Mutational analysis of a minibinder against a DUF3842 family protein

The target is a DUF3842 family protein from Bacillota.

Target sequence: MNIVVLDGMGGGIGSRIVGILKDEIPPYIEIYGLGTNALATAAMLKKGANKGATGENAIAVTVKKADFIIGSIAMTIPNSMMGEVTPKMVEAIGNSDGLKIYIPILPENHHIVSLEEKPLLLQIREAVSLIKKELNLGDV

Starting minibinder sequence: SRRAARAARELLRLVKDPNASPAEIRRALQRLERALGAAKGLSGPLVLRIVEHTDDTVVQKDENGNYYVYDSKDGIFLKIDKEDYEELIAYLKR

Predicted structure:
Amino acid sequence: MNIVVLDGMGGGIGSRIVGILKDEIPPYIEIYGLGTNALATAAMLKKGANKGATGENAIAVTVKKADFIIGSIAMTIPNSMMGEVTPKMVEAIGNSDGLKIYIPILPENHHIVSLEEKPLLLQIREAVSLIKKELNLGDV
Amino acid sequence: SRRAARAARELLRLVKDPNASPAEIRRALQRLERALGAAKGLSGPLVLRIVEHTDDTVVQKDENGNYYVYDSKDGIFLKIDKEDYEELIAYLKR
Repeated sequence: MNIVVLDGMGGGIGSRIVGILKDEIPPYIEIYGLGTNALATAAMLKKGANKGATGENAIAVTVKKADFIIGSIAMTIPNSMMGEVTPKMVEAIGNSDGLKIYIPILPENHHIVSLEEKPLLLQIREAVSLIKKELNLGDV
Repeated sequence: SRRAARAARELLRLVKDPNASPAEIRRALQRLERALGAAKGLSGPLVLRIVEHTDDTVVQKDENGNYYVYDSKDGIFLKIDKEDYEELIAYLKR
């Protein structure tokens, strides 16, 4: 059972996701921190990702074995994150059979209708709660 | 964290109860303090106080300026910083 966390830029979103996952998910479930750059990967490893890898090919290969893929929706938009998100990454993410869970952090010139405005903290909590539900992990 | 989440759930129940005494609330806080201290391996007590609550959420603060939030809707207990706390409170009060 593999959870893939994707991020770019400074790794701020991905590292927060990893940190909450480590607190909420059993340790036998592997968390991969996959960065578009080494800084993002390092941030996720520091927060406790079990494994990390950087770059287009690493992301493209590794998302194929993901049961869950979580990260900013920008990871599905070609050339987002100042060009760090490549079309090949986007294709590989879309072609994965894993459940995709996106934090709705939109790049410029993108809008999602009916999106409830809420703090990033609550968006990340909701995403982690969804993974726990899909894994049938008991709550207290 | 599961032990802390259970203690925080009980704390939320008590702070919503108009008949709960201050002593009952203090004891619930102390259980949460012990759960957090045990999880970190600390030998000394962590002192918490309630800074906000709603029907579903209770927020506490420690002496070091860290905030802790429990939400009964997802059962997650989470340590947050002041910036996240301020954004959360603004959202909860809208």

All structures and binding outcomes described here are computed predictions, not measurements.

1. The binder mutant p.Arg2Leu + p.Leu78Val gives a large predicted loss against the starting design, which remains the incumbent. Binder Leu78, on strand 4, originally rests against target Ile20 and Arg125, while binder Arg2, in helix 1, only grazes target Val140. The mutant has no reliable bound arrangement. The shorter valine may reach the target less well, but the two mutations are not separated.

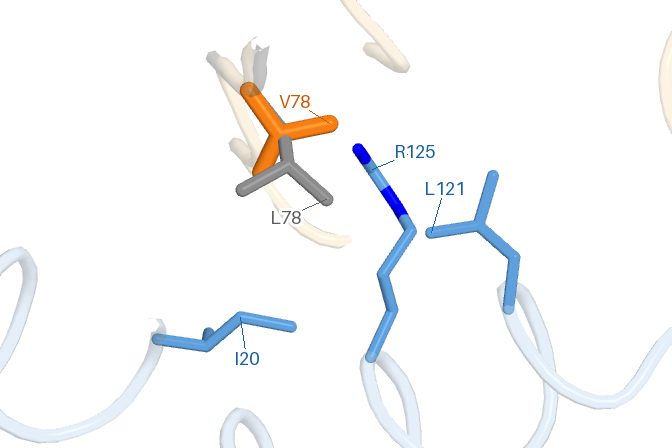
The p.Leu78Val mutation is overlaid on the earlier pose, with the old side chain in gray, the new one in orange and target Ile20, Leu121 and Arg125 in blue. These views use one predicted model apiece and draw its polar contacts as dashes; only those that persist from model to model count as bonds in the text.

2. With p.Leu78Tyr + p.Asp84Pro, the modelled interaction gets much weaker. Binder Asp84, in helix 3, forms a salt bridge with target Arg16 in the incumbent. Proline removes that charge and tends to disrupt helices, while tyrosine brings a bulky ring to the site facing target Ile20 and Arg125. Either could explain why the mutant cannot be placed with confidence.

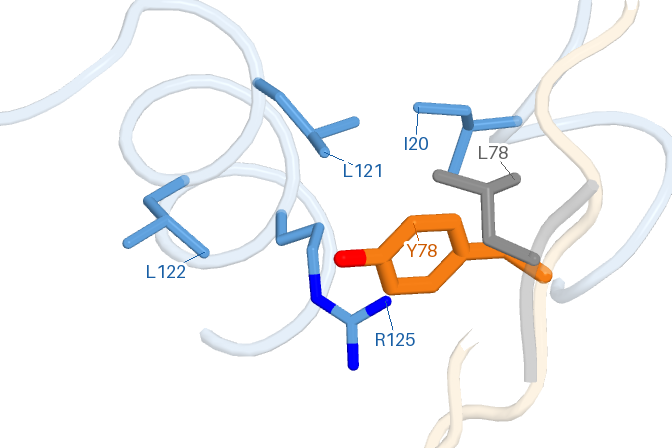
The p.Leu78Tyr mutation is overlaid on the earlier pose beside target Ile20, Leu121, Leu122 and Arg125.

3. The pair p.Ser1Thr + p.Ile76Arg is predicted to diminish binding sharply. Binder Ile76, on strand 4, lies against target Glu24, Arg125, Val128 and Ser129 and makes a backbone hydrogen bond to that arginine, whereas binder Ser1 merely brushes target Asp23 and Glu24. The mutant's placement is uncertain. A long, positive side chain beside target Arg125 is a plausible cause, although its effect is not isolated.

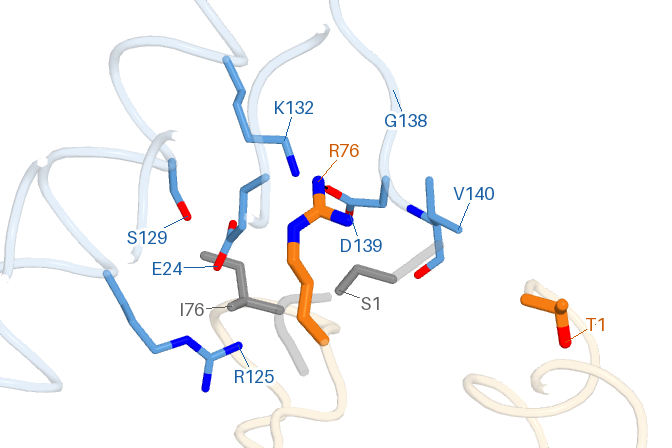
The mutations p.Ile76Arg + p.Ser1Thr are shown with target residues including Glu24, Arg125 and Ser129.

4. A predicted loss follows from p.Asp74Glu + p.Asp84Trp. In the incumbent, binder loop residue Asp74 pairs with target Arg125, and binder Asp84 with target Arg16. Glutamate keeps the first charge but extends it by one carbon, while tryptophan replaces the second with a large neutral ring. Both salt bridges may suffer, though no dependable complex is available to show it.

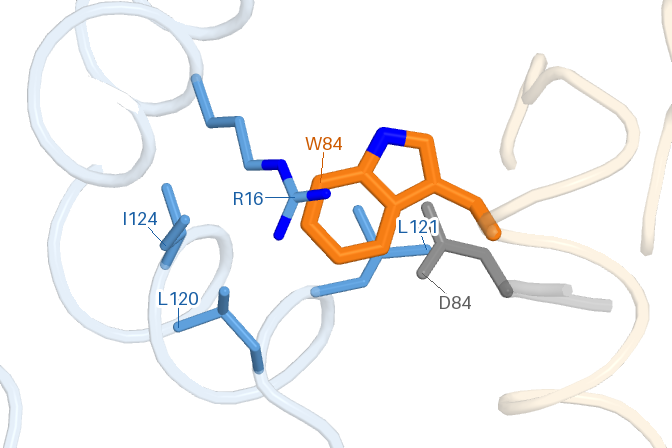
The p.Asp84Trp mutation is shown with target Arg16, Leu120, Leu121 and Ile124.

5. The mutation p.Ala20Ser leaves predicted binding about the same. Neither alanine nor serine at this binder loop position keeps a consistent contact with the target, so the added hydroxyl has no evident partner there. The mutation is not retained.

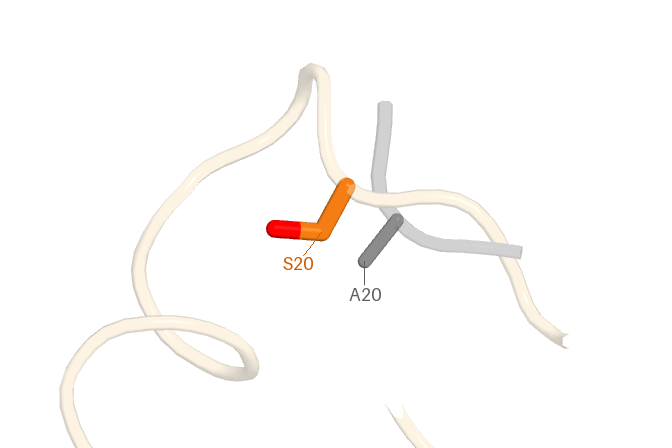
The p.Ala20Ser mutation is shown, with no target residue near enough to draw.

6. For p.Ala5Glu + p.Arg6Gln, the modelled interaction gets weaker. Both positions lie in binder helix 1, where Ala5 has no lasting target contact and Arg6 only skims target Val140. The mutant lacks a well-defined bound position. The pair makes the helix more negative, but the sparse original contacts do not explain the loss.

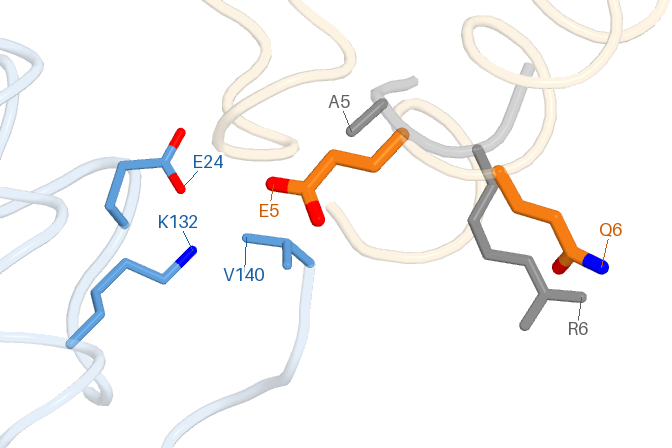
The mutations p.Ala5Glu + p.Arg6Gln appear with target Glu24, Lys132 and Val140.

7. On its own, p.Asp74Trp produces a large predicted loss. Tryptophan cannot replace the salt bridge from binder Asp74 to target Arg125, and no convincing complex emerges. This single mutation shows that the loop position is sensitive, whether to the missing charge, the added bulk or both.

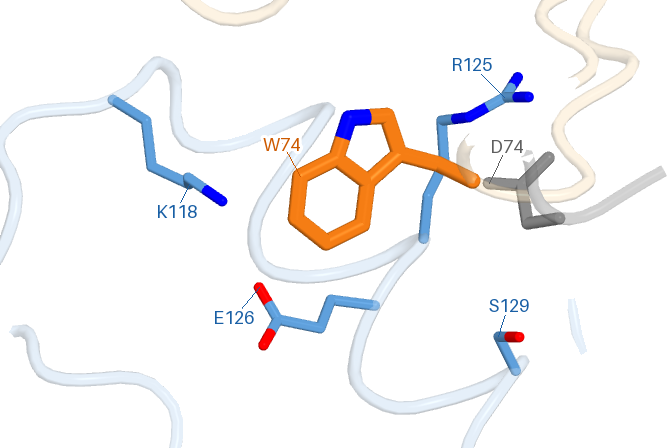
The p.Asp74Trp mutation is overlaid on the earlier pose near target Lys118, Arg125, Glu126 and Ser129.

8. The mutant p.Val47Lys shows no appreciable change in computed binding. This binder loop position makes no persistent target contact before or after, which probably explains why a charged residue can replace a hydrophobic one. The starting design is still the incumbent.

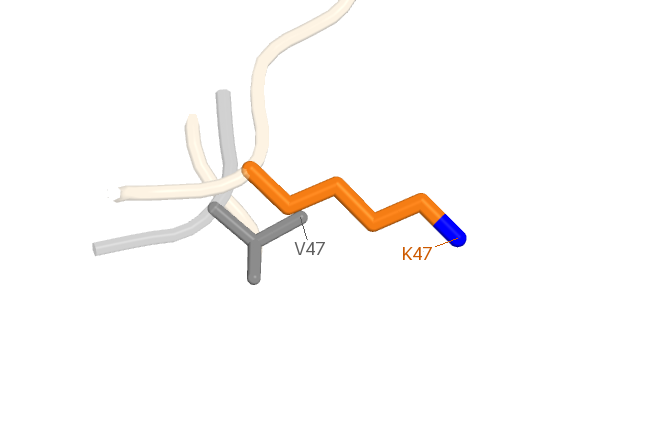
The p.Val47Lys mutation appears without target residues, none being close enough to draw.

9. The mutation p.Leu78Gln is predicted to boost binding greatly, and this mutant becomes the incumbent. Leucine at this strand 4 position simply leans on target Ile20 and Arg125. Glutamine keeps the contact with the isoleucine and forms a hydrogen bond to the arginine. Its carbon stem and polar amide appear to suit a patch where hydrophobic and charged side chains sit together.

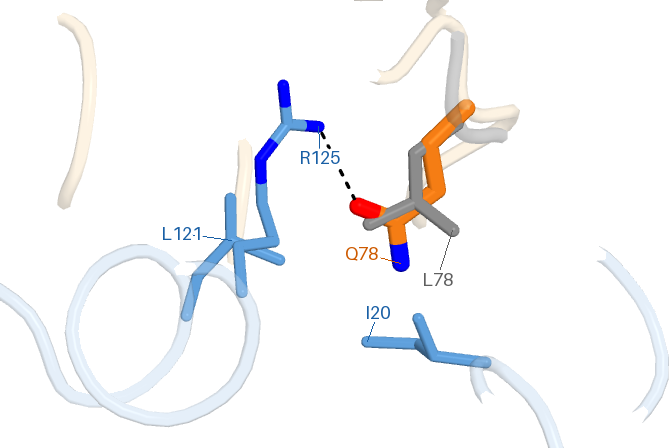
The p.Leu78Gln mutation is shown with target Ile20, Leu121 and Arg125.

10. Introducing p.Gln78Val into the new incumbent makes the modelled interaction much weaker. Binder Val78 still meets target Ile20, but its side chain cannot hydrogen bond to target Arg125. Binder Ile76 picks up contacts with target Val128 and Ser129, which do not compensate. This supports the inference that glutamine's polar tip matters more here than hydrophobic contact alone, and binder Gln78 stays.

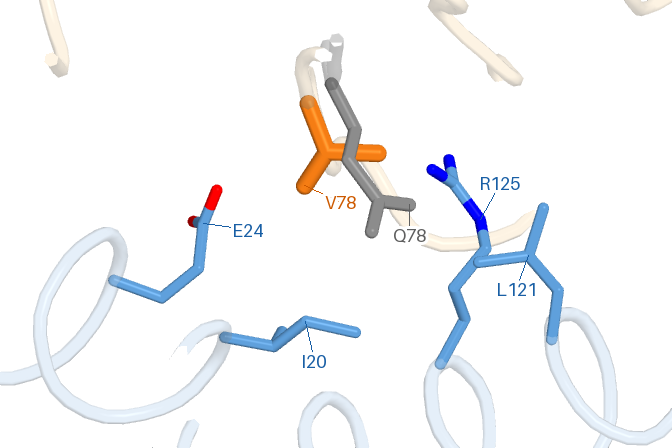
The p.Gln78Val mutation appears beside target Ile20, Glu24, Leu121 and Arg125.

11. Combining p.Leu88His + p.Tyr91Trp brings a large predicted loss. In binder helix 3, Leu88 contacts target Leu122, while binder Tyr91 hydrogen bonds to target Glu116 and lies against target Lys118, Pro119 and Leu122. The mutant has no trustworthy pose. Histidine adds polarity at a hydrophobic contact, and tryptophan enlarges the neighbouring ring while removing its hydroxyl, so either may spoil the fit.

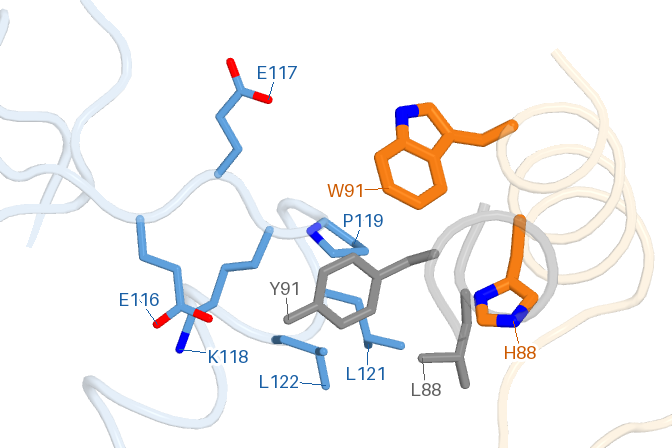
The mutations p.Leu88His + p.Tyr91Trp are overlaid on the earlier pose with target residues including Glu116, Lys118, Pro119 and Leu122.

12. The single mutation p.Leu88Phe is predicted to diminish binding severely. Binder Phe88 still touches target Leu122, but binder Asp84 loses its contact with target Leu121, and binder Tyr91 loses its hydrogen bond to target Glu116. The larger ring seems to disturb how helix 3 sits, costing contacts one turn away on either side even though its own survives.

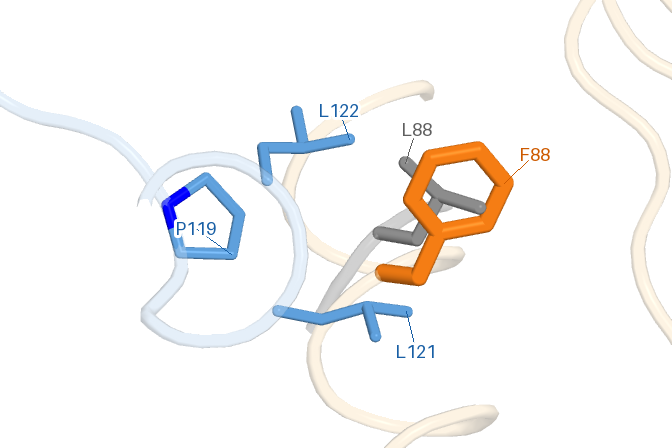
The p.Leu88Phe mutation is shown with target Pro119, Leu121 and Leu122.

13. With p.Asp84Val, the modelled interaction becomes far weaker. Binder Asp84 both pairs with target Arg16 and rests on target Leu121. Valine instead contacts target Pro119, and the binder adopts a different pose. The salt bridge may therefore help to position helix 3, a role that a hydrophobic side chain would not fill.

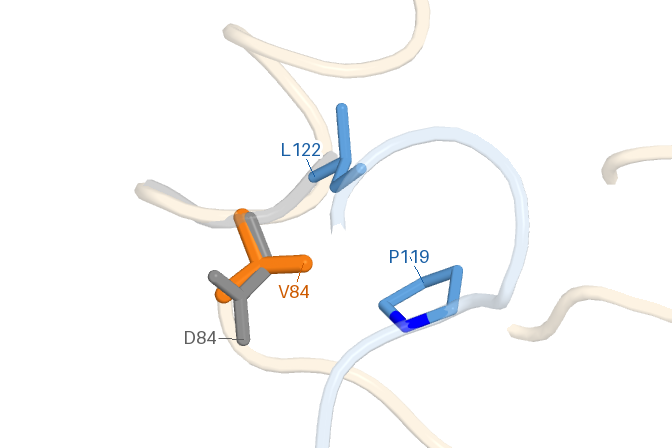
The p.Asp84Val mutation is shown near target Pro119 and Leu122, with the old binder overlaid on the new pose.

14. The mutation p.Glu87Gln is roughly neutral for predicted binding and is not carried forward. Binder Glu87, in helix 3, sits against target Pro119, which glutamine only just reaches. The glutamate has no salt bridge to the target, which may be why its charge is dispensable.

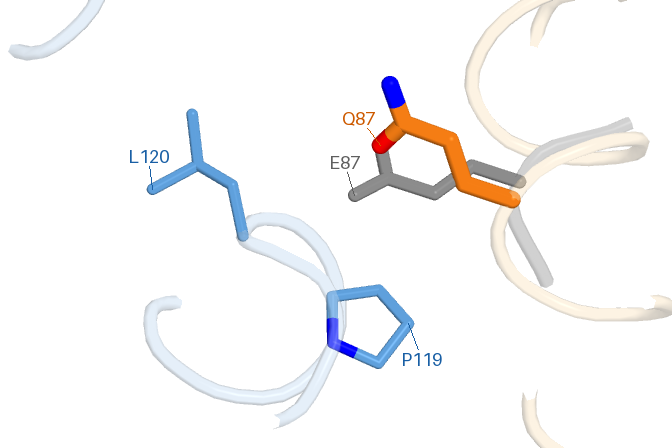
The p.Glu87Gln mutation appears with target Pro119 and Leu120.

15. The mutant p.Asp74Val + p.Gln78His suffers a large predicted loss. Both binder positions engage target Arg125 in the incumbent, Asp74 through close contact and a salt bridge, and Gln78 through a hydrogen bond. Valine removes the charge, and the histidine ring may not reproduce the geometry of the amide. The complex is poorly defined, and the share of each mutation is unknown.

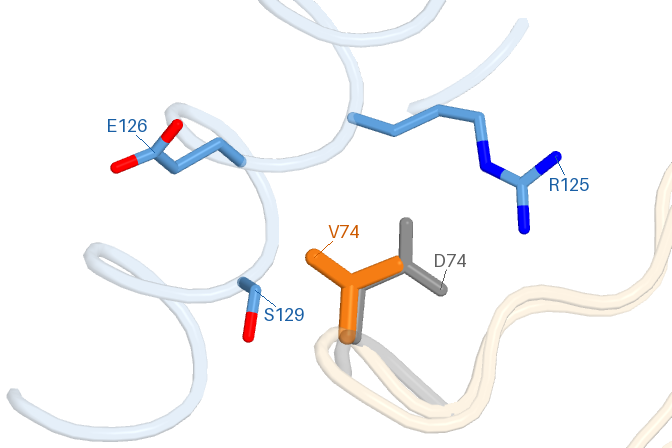
The p.Asp74Val mutation is shown with target Arg125, Glu126 and Ser129.

16. Together, p.Asp74Leu + p.Leu88Gly are expected to diminish binding greatly. Leucine resembles binder Asp74 in shape but has no charge to offer target Arg125. Glycine removes the side chain that meets target Leu122 and may also loosen binder helix 3. No reliable pose results, plausibly because two separate parts of the interface are compromised at once.

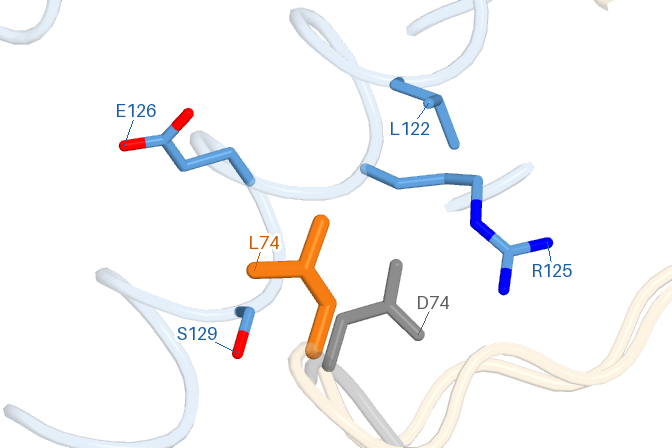
The p.Asp74Leu mutation is overlaid on the earlier pose beside target Leu122, Arg125, Glu126 and Ser129.

17. For p.Asp74Glu + p.Tyr91Phe, the modelled interaction gets much weaker. Both mutations are conservative, yet the binder can no longer be placed with certainty. Phenylalanine lacks the hydroxyl that binder Tyr91 offers target Glu116, and glutamate may hold its charge too far out for target Arg125. Glutamate also features in the loss in mutant 4, but neither mutant tests it alone.

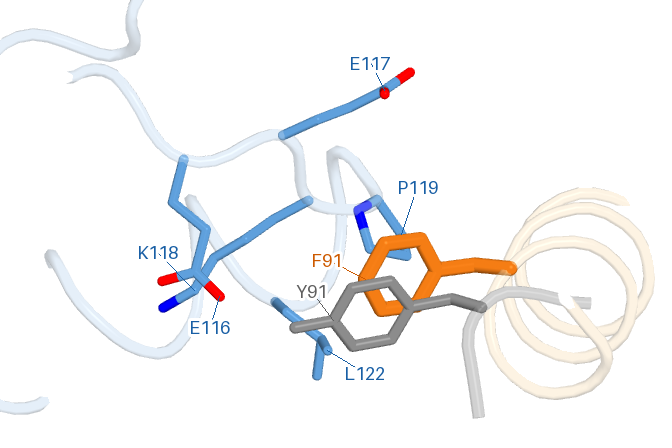
The p.Tyr91Phe mutation appears with target Glu116, Glu117, Lys118, Pro119 and Leu122.

18. The pair p.Ala4Leu + p.Asp71Val yields a predicted gain, and both mutations join Gln78 in the incumbent. On binder strand 3, Asp71 only grazes target Leu122 and Arg125, whereas valine settles against that arginine. Binder Asp74 also gains a backbone hydrogen bond to target Ser129. Binder position 4, in helix 1, has no consistent target contact with either residue. Valine lying along the arginine's carbon chain is a reasonable explanation, but a contribution from binder Leu4 cannot be excluded.

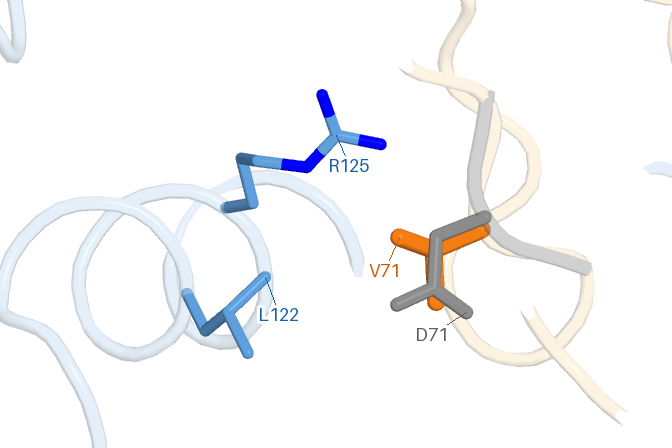
The p.Asp71Val mutation is shown with target Leu122 and Arg125.

19. In the updated incumbent, p.Glu87Gln leaves computed binding essentially unchanged and is not kept. As in mutant 14, the contact between this helix 3 position and target Pro119 becomes marginal. The same result in two backgrounds suggests that neither the charge nor the closer contact contributes much.

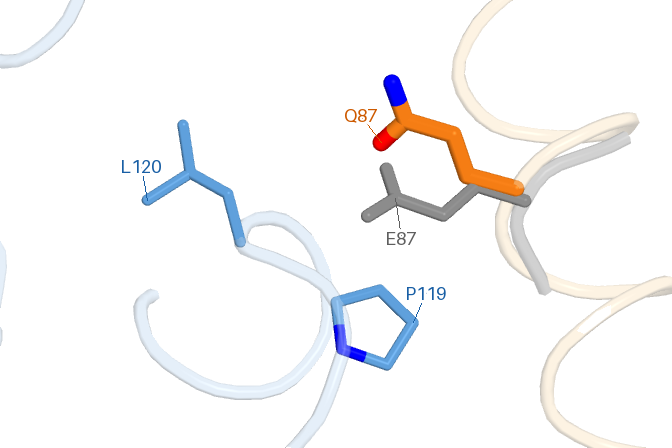
The p.Glu87Gln mutation is shown beside target Pro119 and Leu120.

The best design overall is mutant 18, which carries p.Ala4Leu + p.Asp71Val + p.Leu78Gln. It shows a large predicted gain over the starting design, and its interface is modelled with confidence.

Final minibinder sequence: SRRLARAARELLRLVKDPNASPAEIRRALQRLERALGAAKGLSGPLVLRIVEHTDDTVVQKDENGNYYVYVSKDGIFQKIDKEDYEELIAYLKR

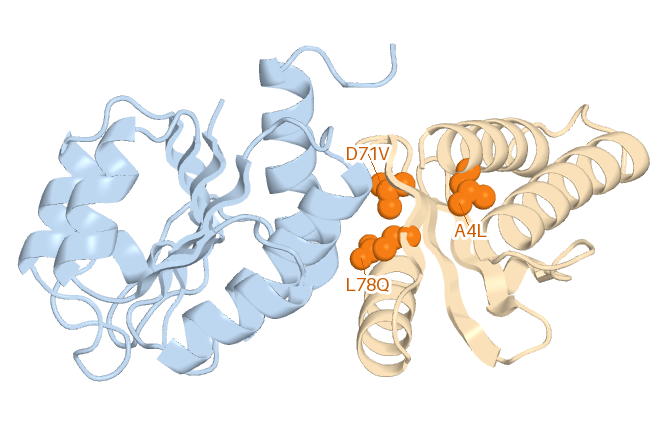
The whole final complex is shown with the target in pale blue, the binder in pale orange and the side chains that differ from the start as orange spheres.

The predictions favor a binder that surrounds target Arg125 with complementary groups. Binder Asp74 supplies a salt bridge, Gln78 a hydrogen bond, and Val71 and Ile76 nonpolar contact, with Ile76 adding a backbone hydrogen bond. Glutamine at 78 is the only gain traced to a single mutation, since Val71 arrives together with Leu4.

Along binder helix 3, the predictions favor aspartate at 84 for target Arg16, leucine at 88 for target Leu122, and tyrosine at 91 for the target loop from Glu116 to Pro119, although that tyrosine is changed only in double mutants. The final model also sets binder Ile80 against target Leu121 and pairs binder Arg9 with target Asp139, neither of which is tested by mutation. Binder positions 20, 47 and 87 tolerate the residues tried.

The clearest things to avoid in the binder are tryptophan at 74, valine at 78 or 84, and phenylalanine at 88, each of which alone causes a large predicted loss. Double mutants also caution against other replacements of Asp74, arginine at 76, and proline or glycine at the contact positions of helix 3. In these models, the target rewards polar partners for its arginines and closely fitting aliphatic side chains around them.